Substitutions in an antibody Fv against a STAS domain protein

The target is a STAS domain-containing protein from Oxalobacteraceae.

Target sequence: MTMAIQDGTLACAGALTVEEAETLLQMIQTDGVVAVDLAGCEQVHAACLQVLMAARLPIAGWPLNNELARWLRAALHFQGA

Starting Fv: VH: QVQLQESGPGLVKPSETLSLTCTVSGFSVIFPSWHWVRQAPGKGLEWLGVIEGSGSTLYNTPFTSRLTISVDTSKNQFSLKLSSVTAADTAVYYCARLLFQALDHWGQGTLVTVSS VL: EIVLTQSPDFQSVTPKEKVTITCRASQSIGDNLHWYQQKPDQSPKLLIKHASTLESGIPSRFSGSGSGTDFTLTINSLEAEDAATYYCQQEDYGRVTFGQGTKLEIK

Folding the sequences together gives this model.
Amino acid sequence: MTMAIQDGTLACAGALTVEEAETLLQMIQTDGVVAVDLAGCEQVHAACLQVLMAARLPIAGWPLNNELARWLRAALHFQGA
Amino acid sequence: QVQLQESGPGLVKPSETLSLTCTVSGFSVIFPSWHWVRQAPGKGLEWLGVIEGSGSTLYNTPFTSRLTISVDTSKNQFSLKLSSVTAADTAVYYCARLLFQALDHWGQGTLVTVSS
Amino acid sequence: EIVLTQSPDFQSVTPKEKVTITCRASQSIGDNLHWYQQKPDQSPKLLIKHASTLESGIPSRFSGSGSGTDFTLTINSLEAEDAATYYCQQEDYGRVTFGQGTKLEIK
């Protein structure tokens, strides 16, 4: 799993497993982060999803996998414009 | 700043394969989704397809049999191949980044002419 | 597939006047509608995202409104540099579609 912050967006690529939940939280709490990009994600563990839900940041991108994207949009709908 | 630049041959013979590369700078190609859009002379914008950091692709329906989009993470590039071209494929080809469901960064575009 | 239909296809306009361009979606898309300006021989430029959010650096004379199926781009007090073709766009689970475009020319 790779995470990077650029232009105020935390971009995630690969798998957000339970082991990434603490790192994800720390990255989200970095000054200047105002959005999260999930387009590069292949899977999202429930622990990471809970971190994203609590952060309430706008979601800049969604995965192409329809099942994953529908699940994420349902859980994060209050953040998607 | 994120910048995108299309490159490739400007002239392609009918029945051959159109091949273009988009070089991305200022951002890693593995994170957001990357799109190809074209515009025939005097016509509107036509979406061709998308590739995302996972390597997953989605193509506009008319192009599913002819279009391949790929990514080269070592060069920070993504590419387009369109096989069996005809004069109808003459267009300006753009690469673009999608963020917040909008195409916020575009390459300058490259004209590809299909002519014998 | 979601179809976006713009109106009008072409409009000849006078500087300083208010211009309204519409985009209609074939089904509800919420506020997932974005507007682009394309000047001759240039790449499209994002003006407005999510129906009404003005992109950074875009003059305040541009505004957008609407939700669901009916959307409007408004140019308040048109300037000569606004002569261009305007496109609406949506994205649905990776698939992008554009309206057919609206060309504005200055009288």

All structures and binding effects here are predicted by computation, not measured in a lab.

The first mutant is H:S56D (H: and L: mark the binder's heavy and light chains, each numbered sequentially; unprefixed residues are the target's). The serine only grazes L64. Against the starting design, our baseline, predicted binding comes out worse. No reliable pose emerges, so contacts cannot explain the loss.

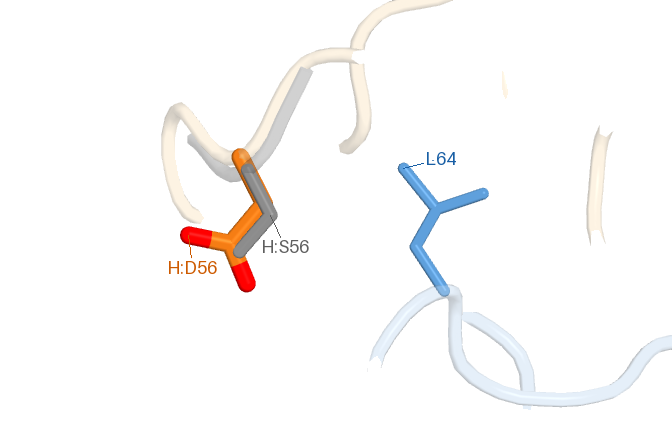
H:S56D near L64, with the old side chain gray, the new one orange and target residues blue. Only one of the repeated predictions is pictured each time, with dashes for its possible hydrogen bonds; the text counts only contacts that most of the models share.

Next is H:S33F/H:E52Y/L:Y93L. H:S33 brushes A39, H:E52 lies against P63 and L64 and hydrogen-bonds to the L64 backbone, and L:Y93 rests on helix residues A69, R70 and R73. Compared with the baseline, this mutant shows a large loss of predicted affinity. Its pose is uncertain. Two new aromatic rings may crowd the target's loops, but no substitution can be singled out.

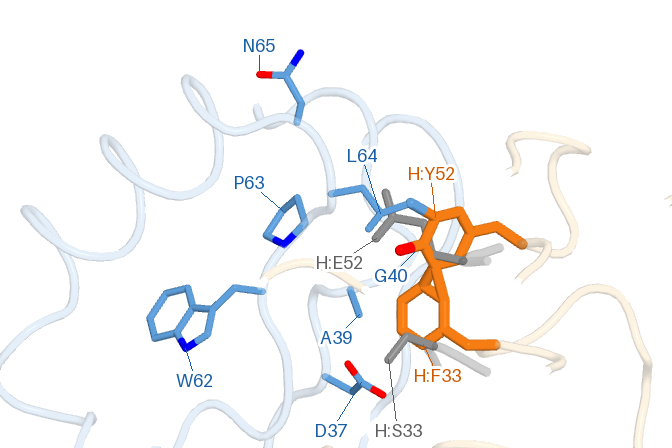
H:E52Y and H:S33F with A39, G40, P63 and L64.

H:F100Y adds a hydroxyl to a CDR-H3 residue that contacts A35, I59 and A60 and shares a backbone hydrogen bond with A60. The Fv is now predicted to bind less readily. There is no dependable pose, but a hydroxyl plausibly fits poorly on this nonpolar patch.

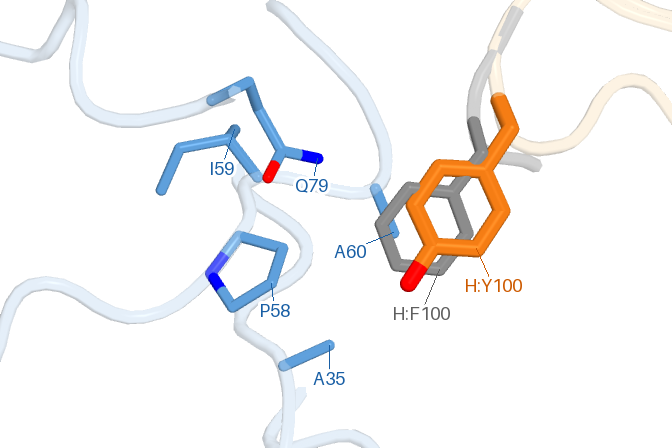
H:F100Y with A35, P58, I59 and A60.

H:F31Y/H:E52L/H:F100I changes the CDR-H1 ring covering strand residues T2, A4, A11, C12 and A13, along with the glutamate at L64 and the ring at A60. If these go in, modelled binding is badly impaired. The mutant cannot be placed with confidence, and any of the three disturbed patches could be responsible.

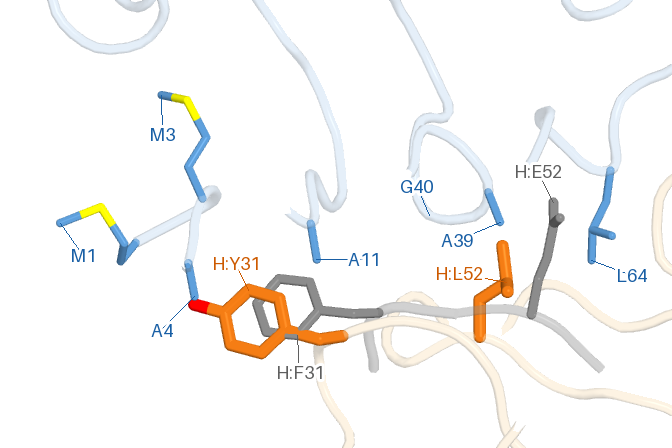
H:F31Y and H:E52L with A4, A11, G40 and L64.

In H:S33T/H:S56D/H:L99F, the old serines skim A39 and L64 respectively, and the leucine sits on A60. This mutant's predicted binding is stronger, and it becomes the baseline. H:T33 meets L64, H:F99 spans T9 and A60, and H:D56 only grazes L64. Since H:S56D hurt alone, the gain probably comes from the extra nonpolar surface of the threonine, the phenylalanine or both.

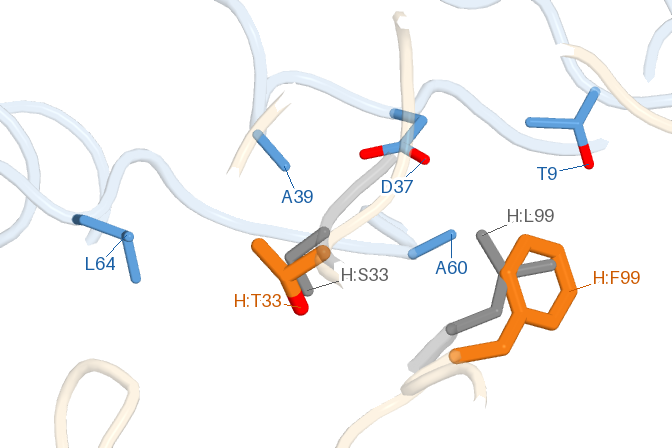
H:L99F and H:S33T with T9, A39, A60 and L64.

H:V50K/H:T57E puts two charges into CDR-H2, where the valine presses against L64 and the threonine just reaches it. The computed result is far worse, with no trustworthy pose. Shedding water from charged groups beside a leucine is a likely cost.

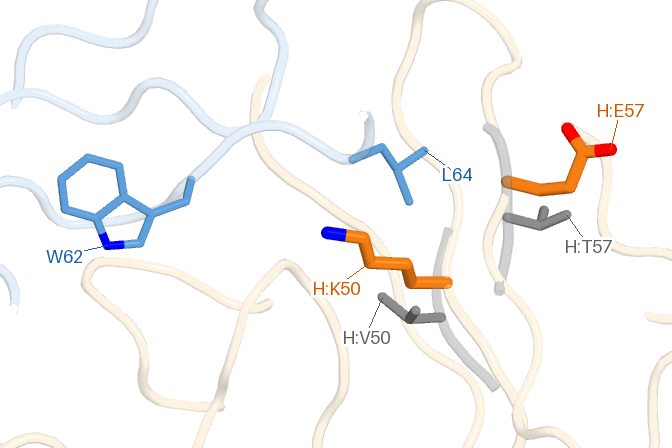
H:V50K and H:T57E with W62 and L64.

L:Y93E replaces the CDR-L3 ring lying along A69, R70 and R73. Relative to the baseline, predicted affinity drops sharply. The glutamate makes only glancing contact with N66 and R73, so it apparently gives up the ring's packing without earning a salt bridge.

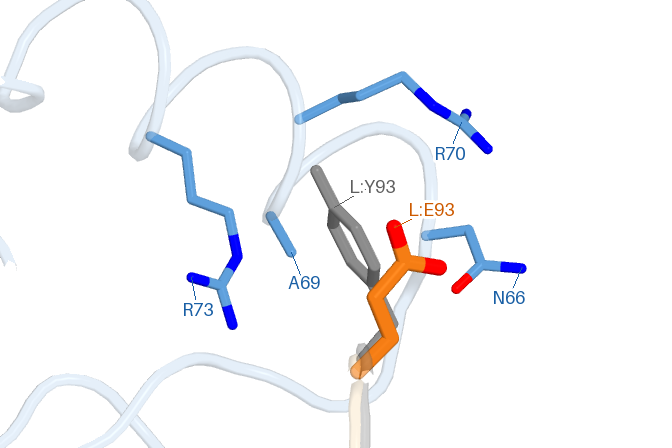
L:Y93E with N66, A69, R70 and R73.

H:F31K/H:E52F/H:Q101L alters the ring on the strands, the glutamate bonded to the L64 backbone, and a glutamine at the edge of A60. The Fv is now expected to bind much less readily. No clear pose results, though lysine seems a poor match for the largely nonpolar strand surface.

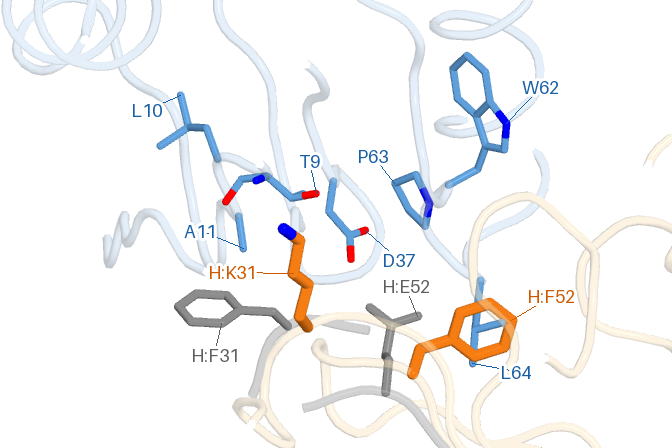
H:F31K and H:E52F, laid onto the earlier design's pose, with T9, A11, P63 and L64.

H:Q101I/L:G94A changes two residues in marginal contact with A60 and L64, respectively. With both introduced, computed binding is severely impaired and the pose is unresolved. Such light contacts do not explain this; a change in loop shape is one possibility.

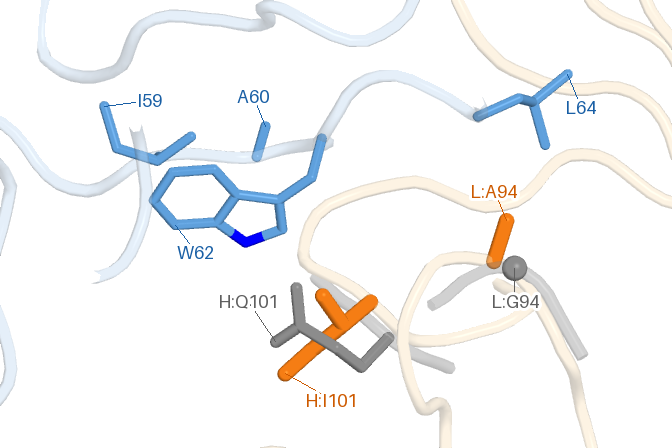
H:Q101I and L:G94A with I59, A60, W62 and L64.

In H:S28G/L:Y93R/L:G94A, the serine has no lasting target contact, the tyrosine covers the helix, and the glycine brushes L64. Predicted binding is far weaker than the baseline's, with no reliable pose. R70 and R73 may repel the new arginine, but L:G94A, shared with the previous mutant, is also a suspect.

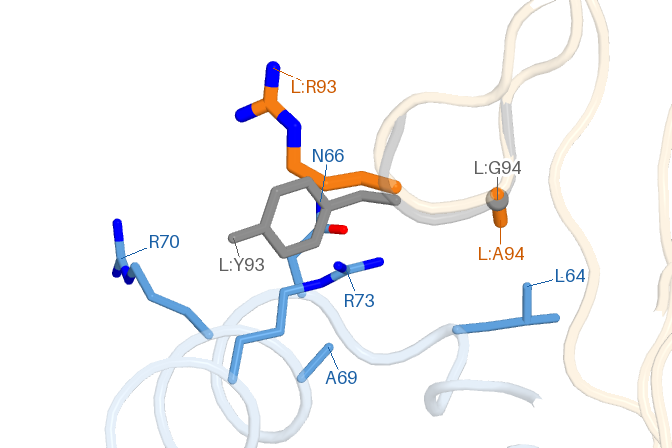
L:Y93R and L:G94A with L64, A69, R70 and R73.

Now take H:G26S/H:S54R/H:F100N. The H:G26 backbone hydrogen-bonds to Q6, H:S54 contacts E42, and H:F100 covers A35, P58, I59 and A60. The prediction is worse binding. H:S26 lets go of Q6, H:R54 lies against G14 and E42, and H:N100 hydrogen-bonds to T9 but keeps only A60 from the old patch, without the backbone bond. Elsewhere H:L58 gains L64, while H:F31 loses C12, H:T33 loses L64 and H:E52 loses its hydrogen bond. The new contacts seemingly cannot repay these losses.

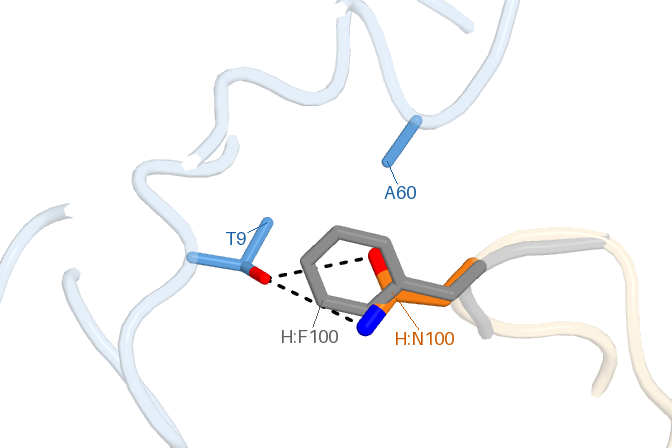
H:F100N with T9 and A60, the old binder laid onto the new pose.

H:E52S shortens the residue that touches L64 and hydrogen-bonds to its backbone. The mutant shows a gain in predicted affinity and becomes the baseline. Serine keeps the L64 contact without the hydrogen bond, and H:D56 now settles against L64 too. A small neutral residue probably lets CDR-H2 fit more closely and avoids partly burying a charge.

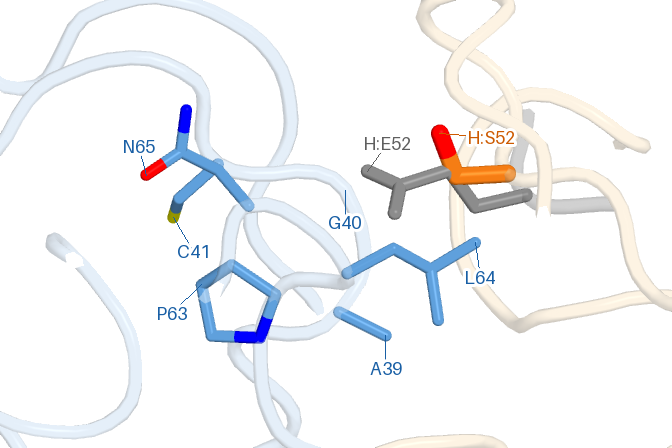
H:E52S with A39, G40, P63 and L64.

H:S52M puts a long nonpolar side chain in place of that serine on L64. The Fv is now predicted to bind far less readily. Methionine reaches G40 as well as L64, but H:D56 loses its packing with L64, and a backbone hydrogen bond between H:F31 and G40 disappears. The bulk likely pushes neighbors out of place.

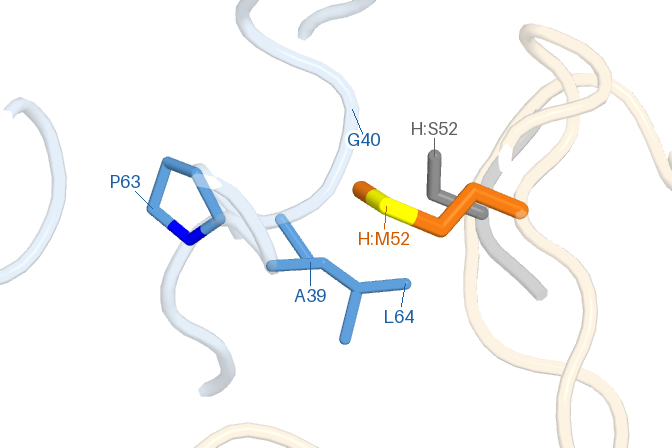
H:S52M with A39, G40, P63 and L64.

H:L58G/L:G94K replaces two residues on the fringe of L64. If both are made, modelled binding suffers. L:K94 leans on L64, while H:G58 has no persistent contact. The contacts do not account for the loss, though adding one glycine and removing another could alter the backbone.

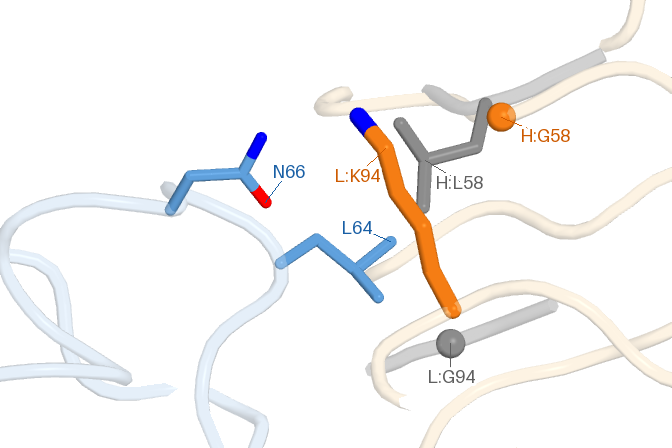
L:G94K and H:L58G with L64 and N66.

H:F100I, on its own this time, removes the ring covering A35, P58, I59 and A60. Its predicted binding is weaker than the baseline's. Isoleucine contacts only T9 and A60 and lacks the backbone bond. H:R97 and H:F99 pick up Q6 and L:Y93 picks up W62, but H:G26 loses Q6, H:I30 loses T2 and H:F31 loses C12. The Fv appears to shift, suggesting that shape matters here as well as hydrophobicity.

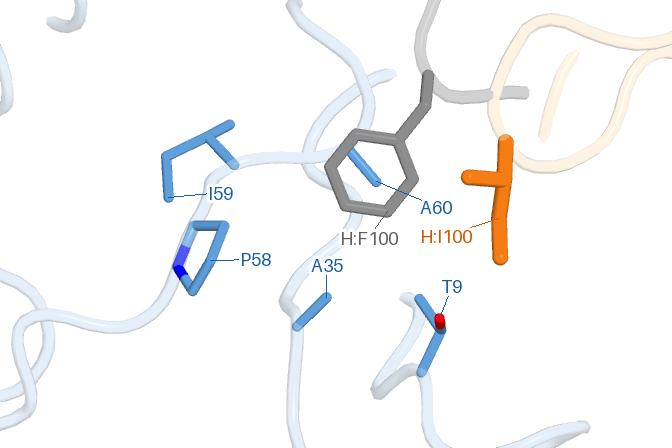
H:F100I with T9, A35, P58, I59 and A60.

L:Y93D swaps the ring on A69, R70 and R73 for a short acid. Computed binding is about equivalent, and the baseline keeps its tyrosine. Aspartate forms a salt bridge with R73, which presumably offsets the lost packing. The longer glutamate made no such bridge, so geometry seems to count alongside charge.

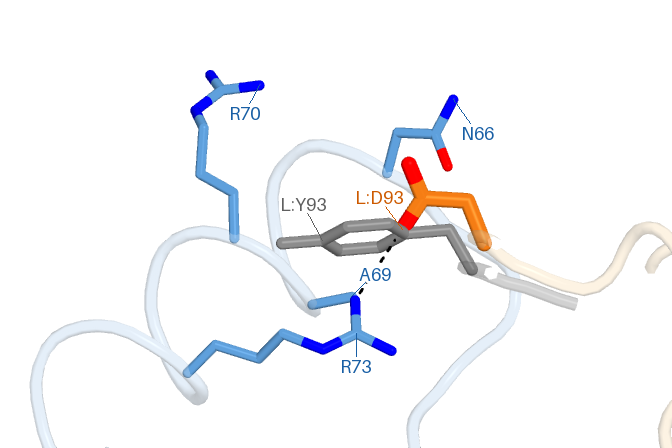
L:Y93D with N66, A69, R70 and R73.

H:F31V/H:F99Q/H:F100M removes the rings on the strand surface, on T9 and A60, and on the patch around I59. Against the baseline, the loss of predicted affinity is large. H:V31 keeps only A11, H:Q99 merely skims T9, D37 and A60, and H:M100 holds just A60, backbone bond included. H:L58 gains L64, but H:I30 loses A13. The smaller packed surface is the likely cause.

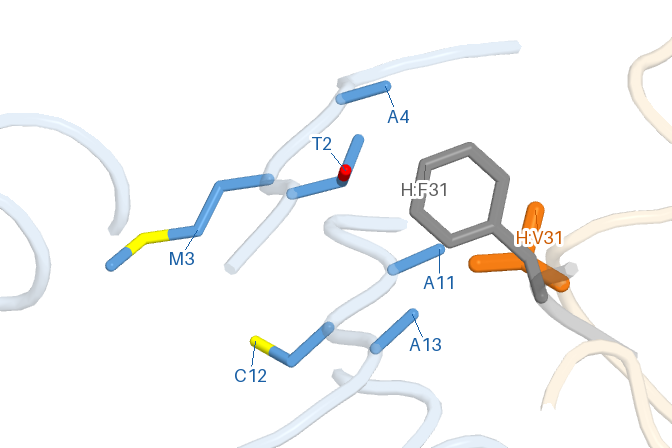
H:F31V with T2, A4, A11, C12 and A13.

H:P32S/H:S54G changes a proline that grazes D37 and A39 and the serine against E42. The Fv is now predicted to bind far more readily, and both substitutions are kept. H:S32 only brushes A39, H:G54 only brushes E42, and H:F31 loses its backbone bond to G40, so contacts do not explain the gain. Either substitution might relieve strain in its loop.

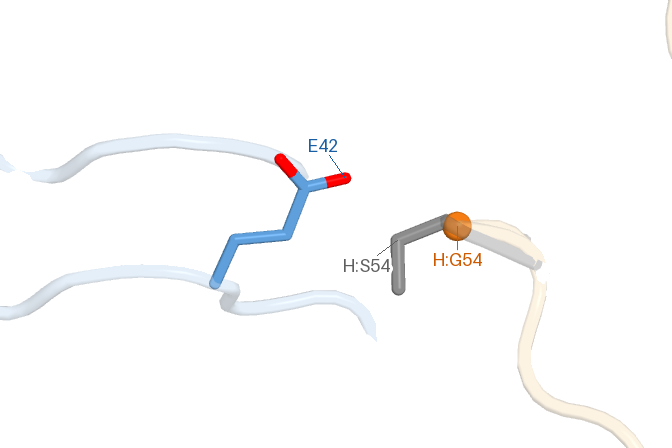
H:S54G beside E42.

The best design overall carries H:P32S/H:S33T/H:E52S/H:S54G/H:S56D/H:L99F. It is predicted to bind far better than the starting Fv, with a confidently modelled interface.

Final Fv: VH: QVQLQESGPGLVKPSETLSLTCTVSGFSVIFSTWHWVRQAPGKGLEWLGVISGGGDTLYNTPFTSRLTISVDTSKNQFSLKLSSVTAADTAVYYCARLFFQALDHWGQGTLVTVSS VL: EIVLTQSPDFQSVTPKEKVTITCRASQSIGDNLHWYQQKPDQSPKLLIKHASTLESGIPSRFSGSGSGTDFTLTINSLEAEDAATYYCQQEDYGRVTFGQGTKLEIK

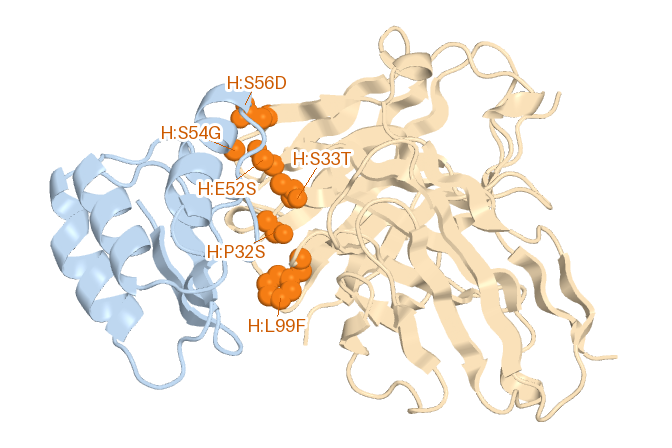
The whole final complex, target pale blue and binder pale orange, with side chains that differ from the start as orange spheres.

For this target, the predictions favor phenylalanines on the largely nonpolar patches: H:F31 across T2 to A4 and A11 to A13, H:F99 on T9 and A60, and H:F100 on A35 and P58 to A60. The evidence is cleanest for H:F100, where tyrosine and isoleucine each lower predicted affinity alone. Around L64 they favor compact side chains, namely H:T33, H:V50 and H:S52; H:D56 joins these but has no demonstrated benefit of its own. H:G26 and H:F27 hold Q6, and H:S32 with H:G54 is favored as a pair despite little contact. The helix accepts either tyrosine packing or an aspartate salt bridge from L:93.

The predictions argue against methionine at H:52, and probably other bulky residues there, and against glutamate at L:93. Less certainly, because these changes came only in combinations, they also discourage replacing H:F31, putting charges at H:50 and H:57, or changing H:Q101 and L:G94.